# Side-chain changes in a minibinder designed against thioredoxin

The target was thioredoxin from Bacillota: MKGVTTKTFDKEITSYRASVVRFWAPWCMPCKQLAGVISRVLPDLESRYRGQINFLQVNVDEEGELAQKFGIMTLPTVIGFSGANPIERFTGRTEDEFVKWVHRVAQRAGIAD

The starting binder had 70 residues: MRERLRELQRLAREYAKRNPGYYPKIVLRKDGTASIWLVPDPGNPGFTDAILLDSFKDLDELERWIRERV

Here is the predicted structure of the unmutated complex.
């Protein structure tokens, strides 16, 4: 996933039809566990949605304004966006759950099959 | 600053006793803003999220917040 900052977030989030944004911190063990889950399926998702979905991450220790803007109250938090509009948060834990959820974000963002 | 942060961490640990299975994490950013989180203990076997307790514009605000609660 591509790291973004408060300064680069708006440009990145509006460059694609949809975006998936993971909020994390270096001290957060559950964040590291979810990163492992995502990393195993991310290459296939990036290939399938080439140019349509941007996969981004935000370090909340560095980007407090973004964490506050999106009301990040638990870590990890993963938010799906249609353009700049947050539409859905991921609440699953498994590879299959993440893949299905990304497909749902794509559908809600108007990405054709 | 180290002595102050150590005292705040001590108070946070006292407060965190209300939440068995968690330890407190104080985050202080370069811009002076701060937050305090409950982080699952390393021995916790499940997927348990870290939970934000509150965010603060500075350490003075964090200190008032924690002292009112211990």
């Amino acid at each position: 996933m591509k790291g973004v900052t408060t300064k680069t977030f708006d440009k990145e989030i509006t460059s694609y039809r949809a975006s998936v944004v993971r909020f994390w911190a270096p001290w957060c063990m559950p964040c590291k566990q979810l990163a492992g889950v995502i990393s195993r399926v991310l290459p296939d998702l990036e290939s399938r949605y080439r140019g349509q979905i941007n996969f981004l991450q935000v370090n909340v220790d560095e980007e407090g304004e973004l964490a506050q803007k999106f009301g990040i109250m638990t870590l990890p938090t993963v938010i799906g966006f249609s353009g700049a509009n947050p539409i859905e948060r991921f609440t699953g834990r498994t590879e299959d759950e993440f893949v299905k959820w990304v497909h749902r974000v794509a559908q809600r963002a108007g990405i054709a099959d | 600053m180290r002595e102050r942060l150590r005292e705040l961490q001590r108070l946070a640990r006292e407060y965190a006793k209300r939440n068995p299975g968690y330890y407190p994490k104080i985050v202080l950013r370069k811009d002076g803003t701060a937050s305090i989180w409950l982080v699952p203990d390393p021995g916790n076997p499940g997927f348990t999220d870290a939970i934000l307790l509150d965010s603060f514009k500075d350490l003075d605000e964090l200190e008032r917040w924690i002292r009112e609660r211990v």

The site consisted mostly of target loops, including Trp27 beside the active-site Cys28, Val60 and Asp61, and the stretch from Ile72 to Pro76. Binder residues Lys25, Val27, Trp37, Val39 and Ala50 gathered around target Trp27. Binder Ala50 and Leu52 formed backbone hydrogen bonds with target Leu75 and Met73, respectively, while binder Arg29 reached target Val60, Asp61 and Gly64.

All structures and outcomes described here came from computation, and none was measured in an assay. Each trial was compared with the parent sequence, meaning the best design up to that point.

## 1. Leucine in place of Ile51

Leucine in place of binder Ile51 was predicted to be an affinity-neutral change. In the third strand, isoleucine only grazed target Met73, and leucine made similarly faint contact with Met73 and Thr74. Exchanging hydrophobic isomers at such a marginal contact probably altered little. The parent sequence kept isoleucine.

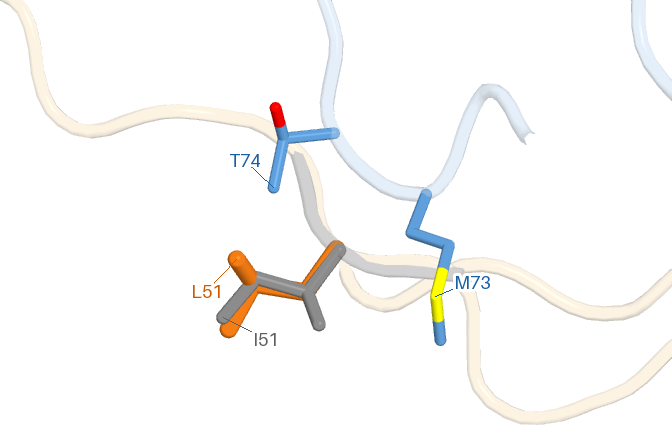
Leucine (orange) in place of binder Ile51 (gray), with target Met73 and Thr74 in blue. Here and below, any dashes link polar atoms that lie close in one sampled model; only those that persist from model to model count as bonds in the text.

## 2. Tyrosine in place of Arg29

Tyrosine in place of binder Arg29 seemed to diminish predicted affinity sharply. From the first strand, arginine had hydrogen-bonded to the backbone of target Val60 and Asp61. Tyrosine still lay against Asp61 and Gly64 but made neither bond. Its rigid ring probably could not replace a long, flexible donor reaching toward backbone carbonyls, and the change was discarded.

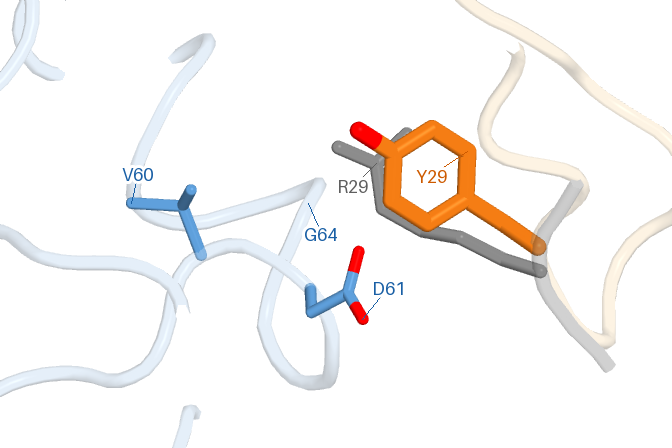
Tyrosine in place of binder Arg29, beside target Val60, Asp61 and Gly64.

## 3. Arginine in place of Gln9, serine in place of Asn19

With arginine in place of binder Gln9 and serine in place of Asn19, binding was expected to increase relative to the parent sequence. Neither position 9, in the first helix, nor position 19, in a loop, touched the target consistently before or after. The contacts therefore did not explain the gain, and neither change could be credited alone. Both were carried forward.

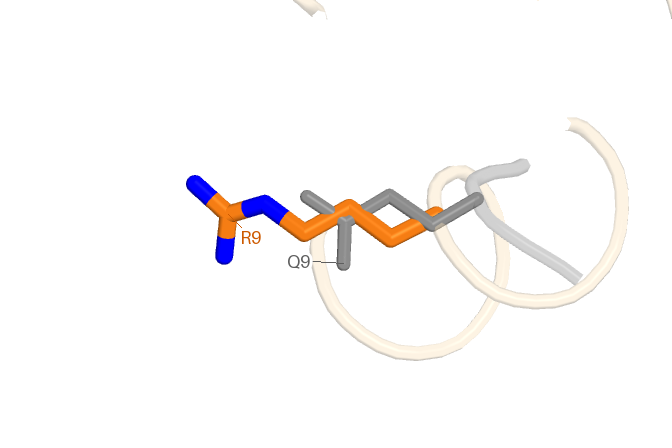
Arginine in place of binder Gln9, with no target residue near enough to show.

## 4. Phenylalanine in place of Thr48, asparagine in place of Asp49

Introducing phenylalanine in place of Thr48 and asparagine in place of Asp49 raised the binder's computed affinity. In this binder loop, threonine had only brushed target Pro30 and Arg93, whereas phenylalanine rested against Arg93. Asparagine kept aspartate's contact with target Thr74 but not that with Leu75. An aromatic ring can pair favorably with arginine, although removing the negative charge could also have mattered. Both changes entered the parent sequence.

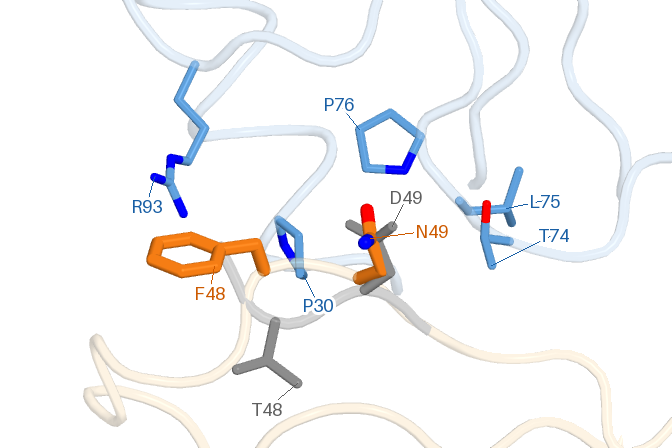
Phenylalanine and asparagine in place of binder Thr48 and Asp49, near target Pro30, Thr74, Leu75 and Arg93.

## 5. Leucine in place of Val39, methionine in place of Leu52

Leucine in place of binder Val39, with methionine in place of Leu52, was modelled as an affinity-reducing combination. Both strand positions kept their partners, target Trp27 and Met73, respectively. Elsewhere, binder Val27 and Arg29 lost their packing against target Asp61, as did binder Asn49 against target Thr74. The longer side chains may have shifted the binder's seating, and neither was retained.

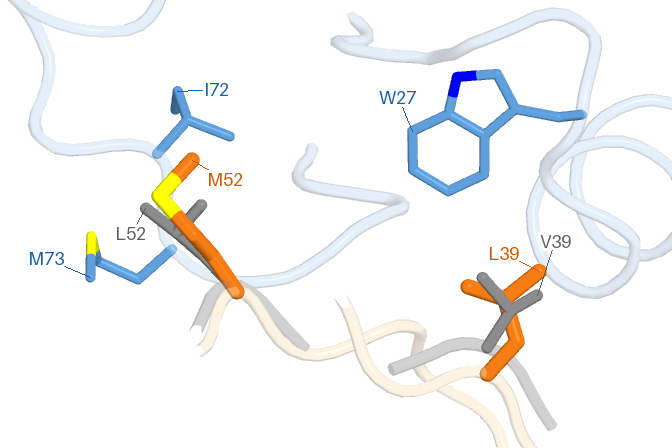
Leucine and methionine in place of binder Val39 and Leu52, with target Trp27, Ile72 and Met73.

## 6. Asparagine in place of Arg29, tyrosine in place of Asn49

Asparagine in place of binder Arg29, with tyrosine in place of Asn49, appeared to diminish modelled affinity greatly. The variant could not be placed reliably on the target, so its contacts were unknown. Asparagine may have been too short to reproduce arginine's bond to target Val60, or tyrosine too bulky near target Thr74. The pair was rejected.

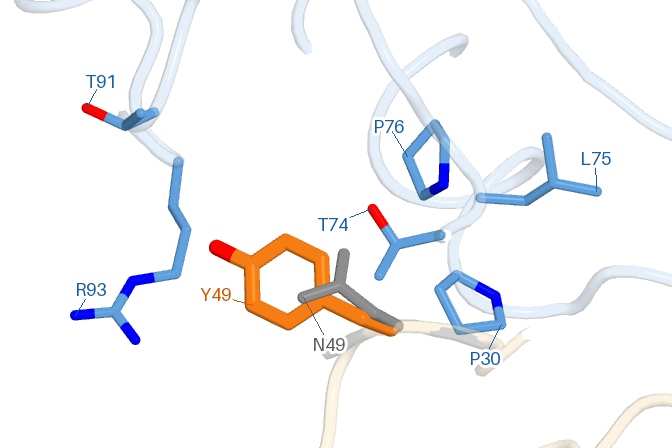
Tyrosine in place of binder Asn49, overlaid on the parent's pose near target Thr74, Leu75, Pro76 and Arg93.

## 7. Leucine in place of Ile51

When leucine in place of binder Ile51 was tried in the updated parent sequence, binding was expected to stay level. Leucine again skimmed target Met73 and Thr74. Binder Trp37 gained contact with target Met73 without evident benefit, and isoleucine remained.

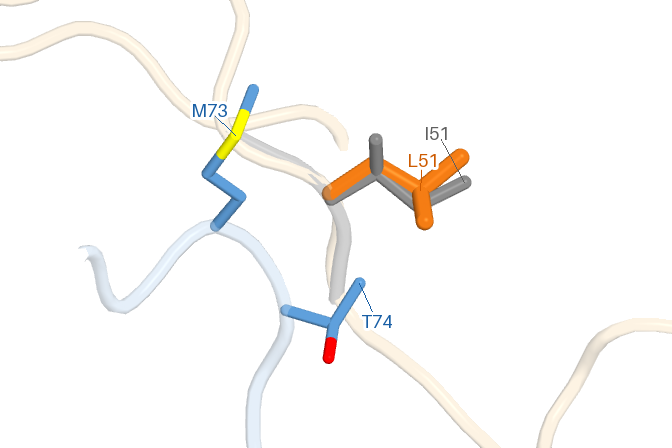
Leucine in place of binder Ile51, next to target Met73 and Thr74.

## 8. Proline in place of Ala50

Introducing proline in place of Ala50 lowered the binder's predicted affinity. Proline preserved the contact with target Trp27 and the backbone bond to Leu75, and also reached Cys28 and Pro30. However, binder Pro40, Phe48 and Asn49 lost their respective contacts with target Pro30, Arg93 and Thr74, with Asn49 meeting Leu75 instead. The rigid ring may have reshaped the loop at its neighbors' expense. Alanine was kept.

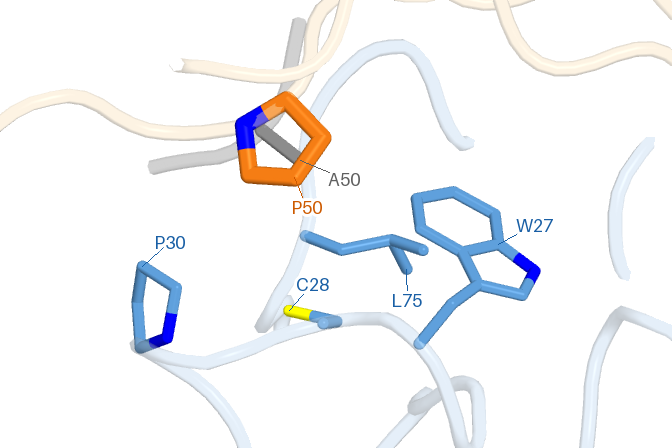
Proline in place of binder Ala50, among target Trp27, Cys28, Pro30 and Leu75.

## 9. Threonine in place of Ser35

Threonine in place of binder Ser35 was computed to be an affinity-enhancing change. Neither residue made lasting contact with the target, so the interface offered no explanation. Beta-branched threonine favors strands and may have steadied the second strand, which also carried binder Trp37 and Val39. The change was carried forward.

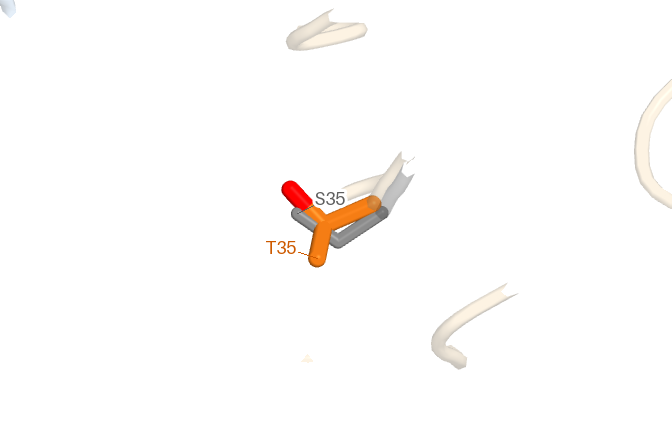
Threonine in place of binder Ser35, with no target residue within drawing range.

## 10. Lysine in place of Phe48, serine in place of Asn49

Lysine in place of binder Phe48, with serine in place of Asn49, seemed to leave predicted affinity intact. Lysine gave up target Arg93 and only grazed Pro30, while serine maintained the contact with Thr74. Binder Phe47 now lay against target Arg93, so a neighboring ring may have compensated. The parent sequence was unchanged.

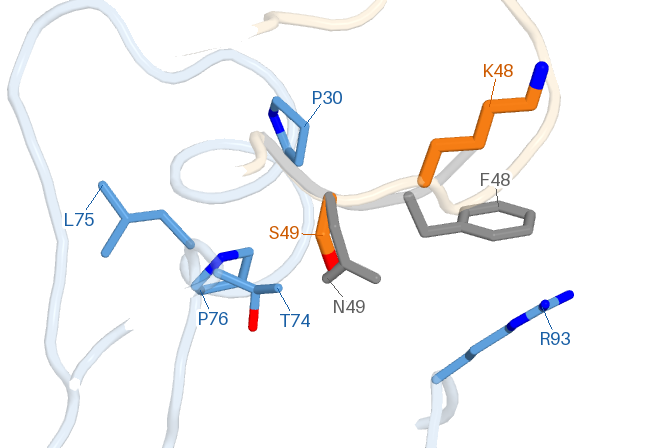
Lysine and serine in place of binder Phe48 and Asn49, near target Pro30, Thr74 and Arg93.

## 11. Alanine in place of Arg29

With alanine in place of binder Arg29, binding was expected to fall far below that of the parent sequence. Alanine still touched target Asp61 but lost the hydrogen bond to Val60 and the contact with Gly64, and binder Pro40 parted from target Pro30. New hydrogen bonds from binder Lys30 and Asp31 to the target backbone did not make up the difference. As with tyrosine, the loss of arginine's reach and charge was a plausible cause. Arginine stayed.

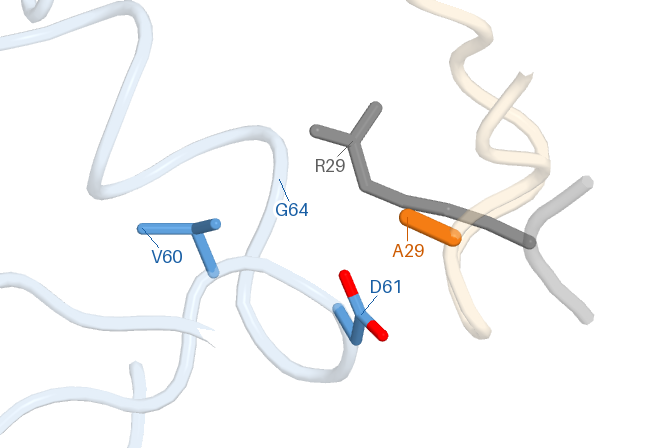
Alanine in place of binder Arg29, facing target Val60, Asp61 and Gly64.

## 12. Tyrosine in place of Trp37

Introducing tyrosine in place of Trp37 greatly lowered the binder's modelled affinity. Tryptophan had spanned target Trp27, Thr74 and Leu75. Tyrosine no longer reached Thr74, and binder Arg29 lost its packing against target Asp61. The broader indole probably filled the space between the target loops better than a single ring, and it was retained.

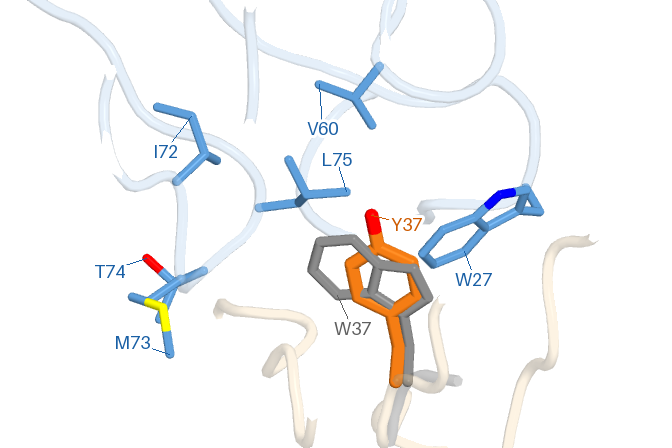
Tyrosine in place of binder Trp37, with target residues including Trp27, Thr74 and Leu75.

## 13. Phenylalanine in place of Leu52

Phenylalanine in place of binder Leu52 was predicted to be an affinity-reducing change. The backbone bond and packing with target Met73 persisted. However, binder Trp37 exchanged target Thr74 for Val60, and binder Arg29 no longer rested against target Asp61 and Gly64. The bulkier ring may have displaced the adjoining strands relative to the target. Leucine was kept.

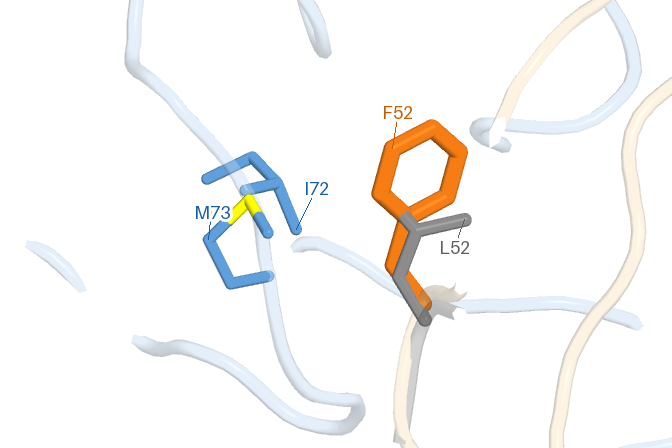
Phenylalanine in place of binder Leu52, beside target Ile72 and Met73.

## 14. Tryptophan in place of Phe48

Tryptophan in place of binder Phe48 appeared to leave computed affinity about the same. It kept the contact with target Arg93 and added one with Gln33. Extra aromatic surface apparently offered little at this loop position, and phenylalanine remained.

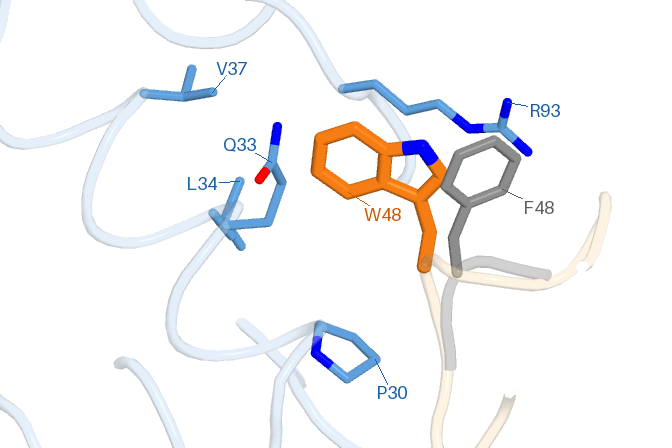
Tryptophan in place of binder Phe48, with target residues including Pro30, Gln33 and Arg93.

## 15. Leucine in place of Lys25

With leucine in place of binder Lys25, binding was expected to decrease. Both side chains met target Trp27 from the first strand. In the variant, binder Trp37 and Asn49 lost target Thr74, Asn49 gained target Leu75, and binder Phe47 replaced Phe48 against target Arg93. Lysine's slender chain and positive charge may have suited the target's indole better than a branched hydrocarbon. The change was dropped.

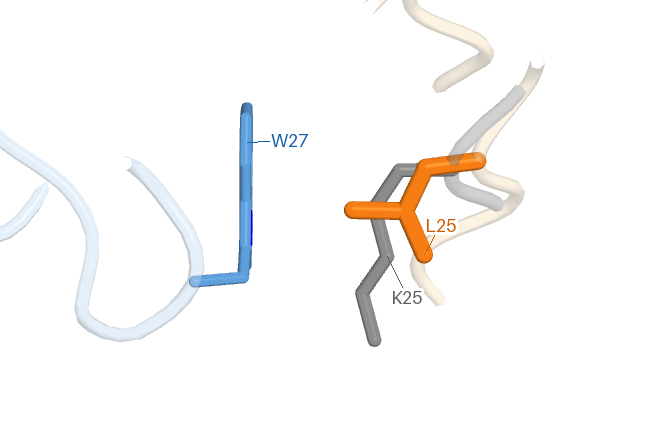
Leucine in place of binder Lys25, against target Trp27.

## 16. Glycine in place of Ala50, methionine in place of Leu52

Introducing glycine in place of Ala50 and methionine in place of Leu52 steeply lowered the binder's predicted affinity. No dependable bound arrangement emerged. Both positions had formed backbone bonds, to target Leu75 and Met73. Glycine removed the methyl group that had met target Trp27 and may have loosened the loop, but its effect could not be separated from that of methionine. Neither was adopted.

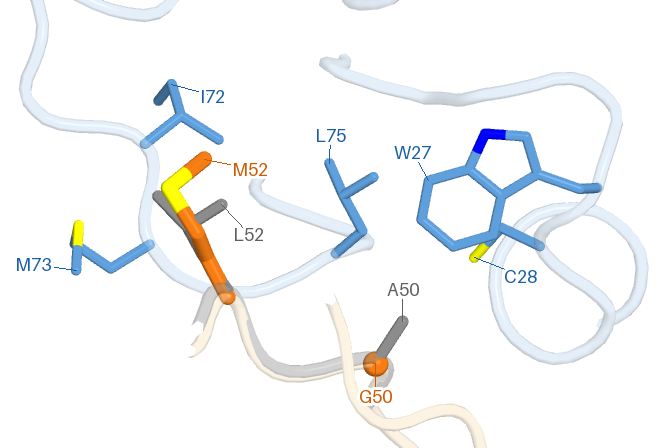
Glycine and methionine in place of binder Ala50 and Leu52, with target Trp27, Met73 and Leu75.

## The final design and the target's preferences

The best design was the one reached in trial 9: MRERLRELRRLAREYAKRSPGYYPKIVLRKDGTATIWLVPDPGNPGFFNAILLDSFKDLDELERWIRERV

It carried Arg9, Ser19, Thr35, Phe48 and Asn49. Its interface was modelled with confidence, and it was predicted to bind far better than the starting binder.

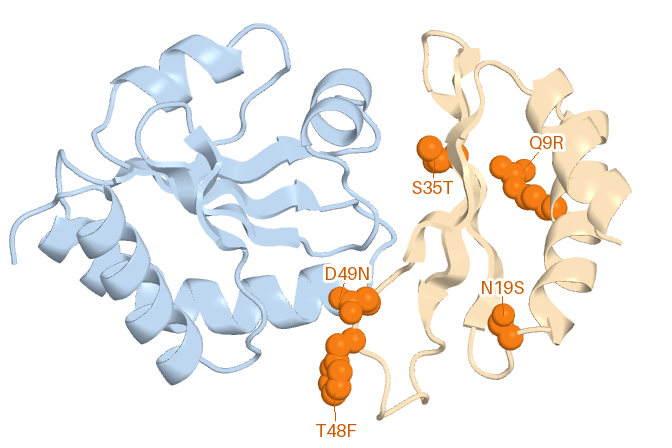
The final complex, with the target in pale blue, the binder in pale orange and the changed side chains as orange spheres.

The predictions favored keeping the original core: a long, positively charged hydrogen-bond donor at binder position 29, directed at the backbone of target Val60, and a broad tryptophan ring at position 37, bridging target Trp27, Thr74 and Leu75. They also preferred binder Lys25 beside target Trp27, and a small Ala50 and aliphatic Leu52 where the two backbones paired.

Predicted gains came from the binder's periphery: Phe48 with Asn49, in a loop that tolerated other residues, and Thr35 and the Arg9 and Ser19 pair, which lacked steady target contact. The predictions weighed most heavily against replacing binder Arg29 or Trp37 and against pairing Gly50 with Met52. They also disfavored Leu25, Pro50, Phe52, and Leu39 with Met52, all of which kept their local contacts while others across the interface were lost.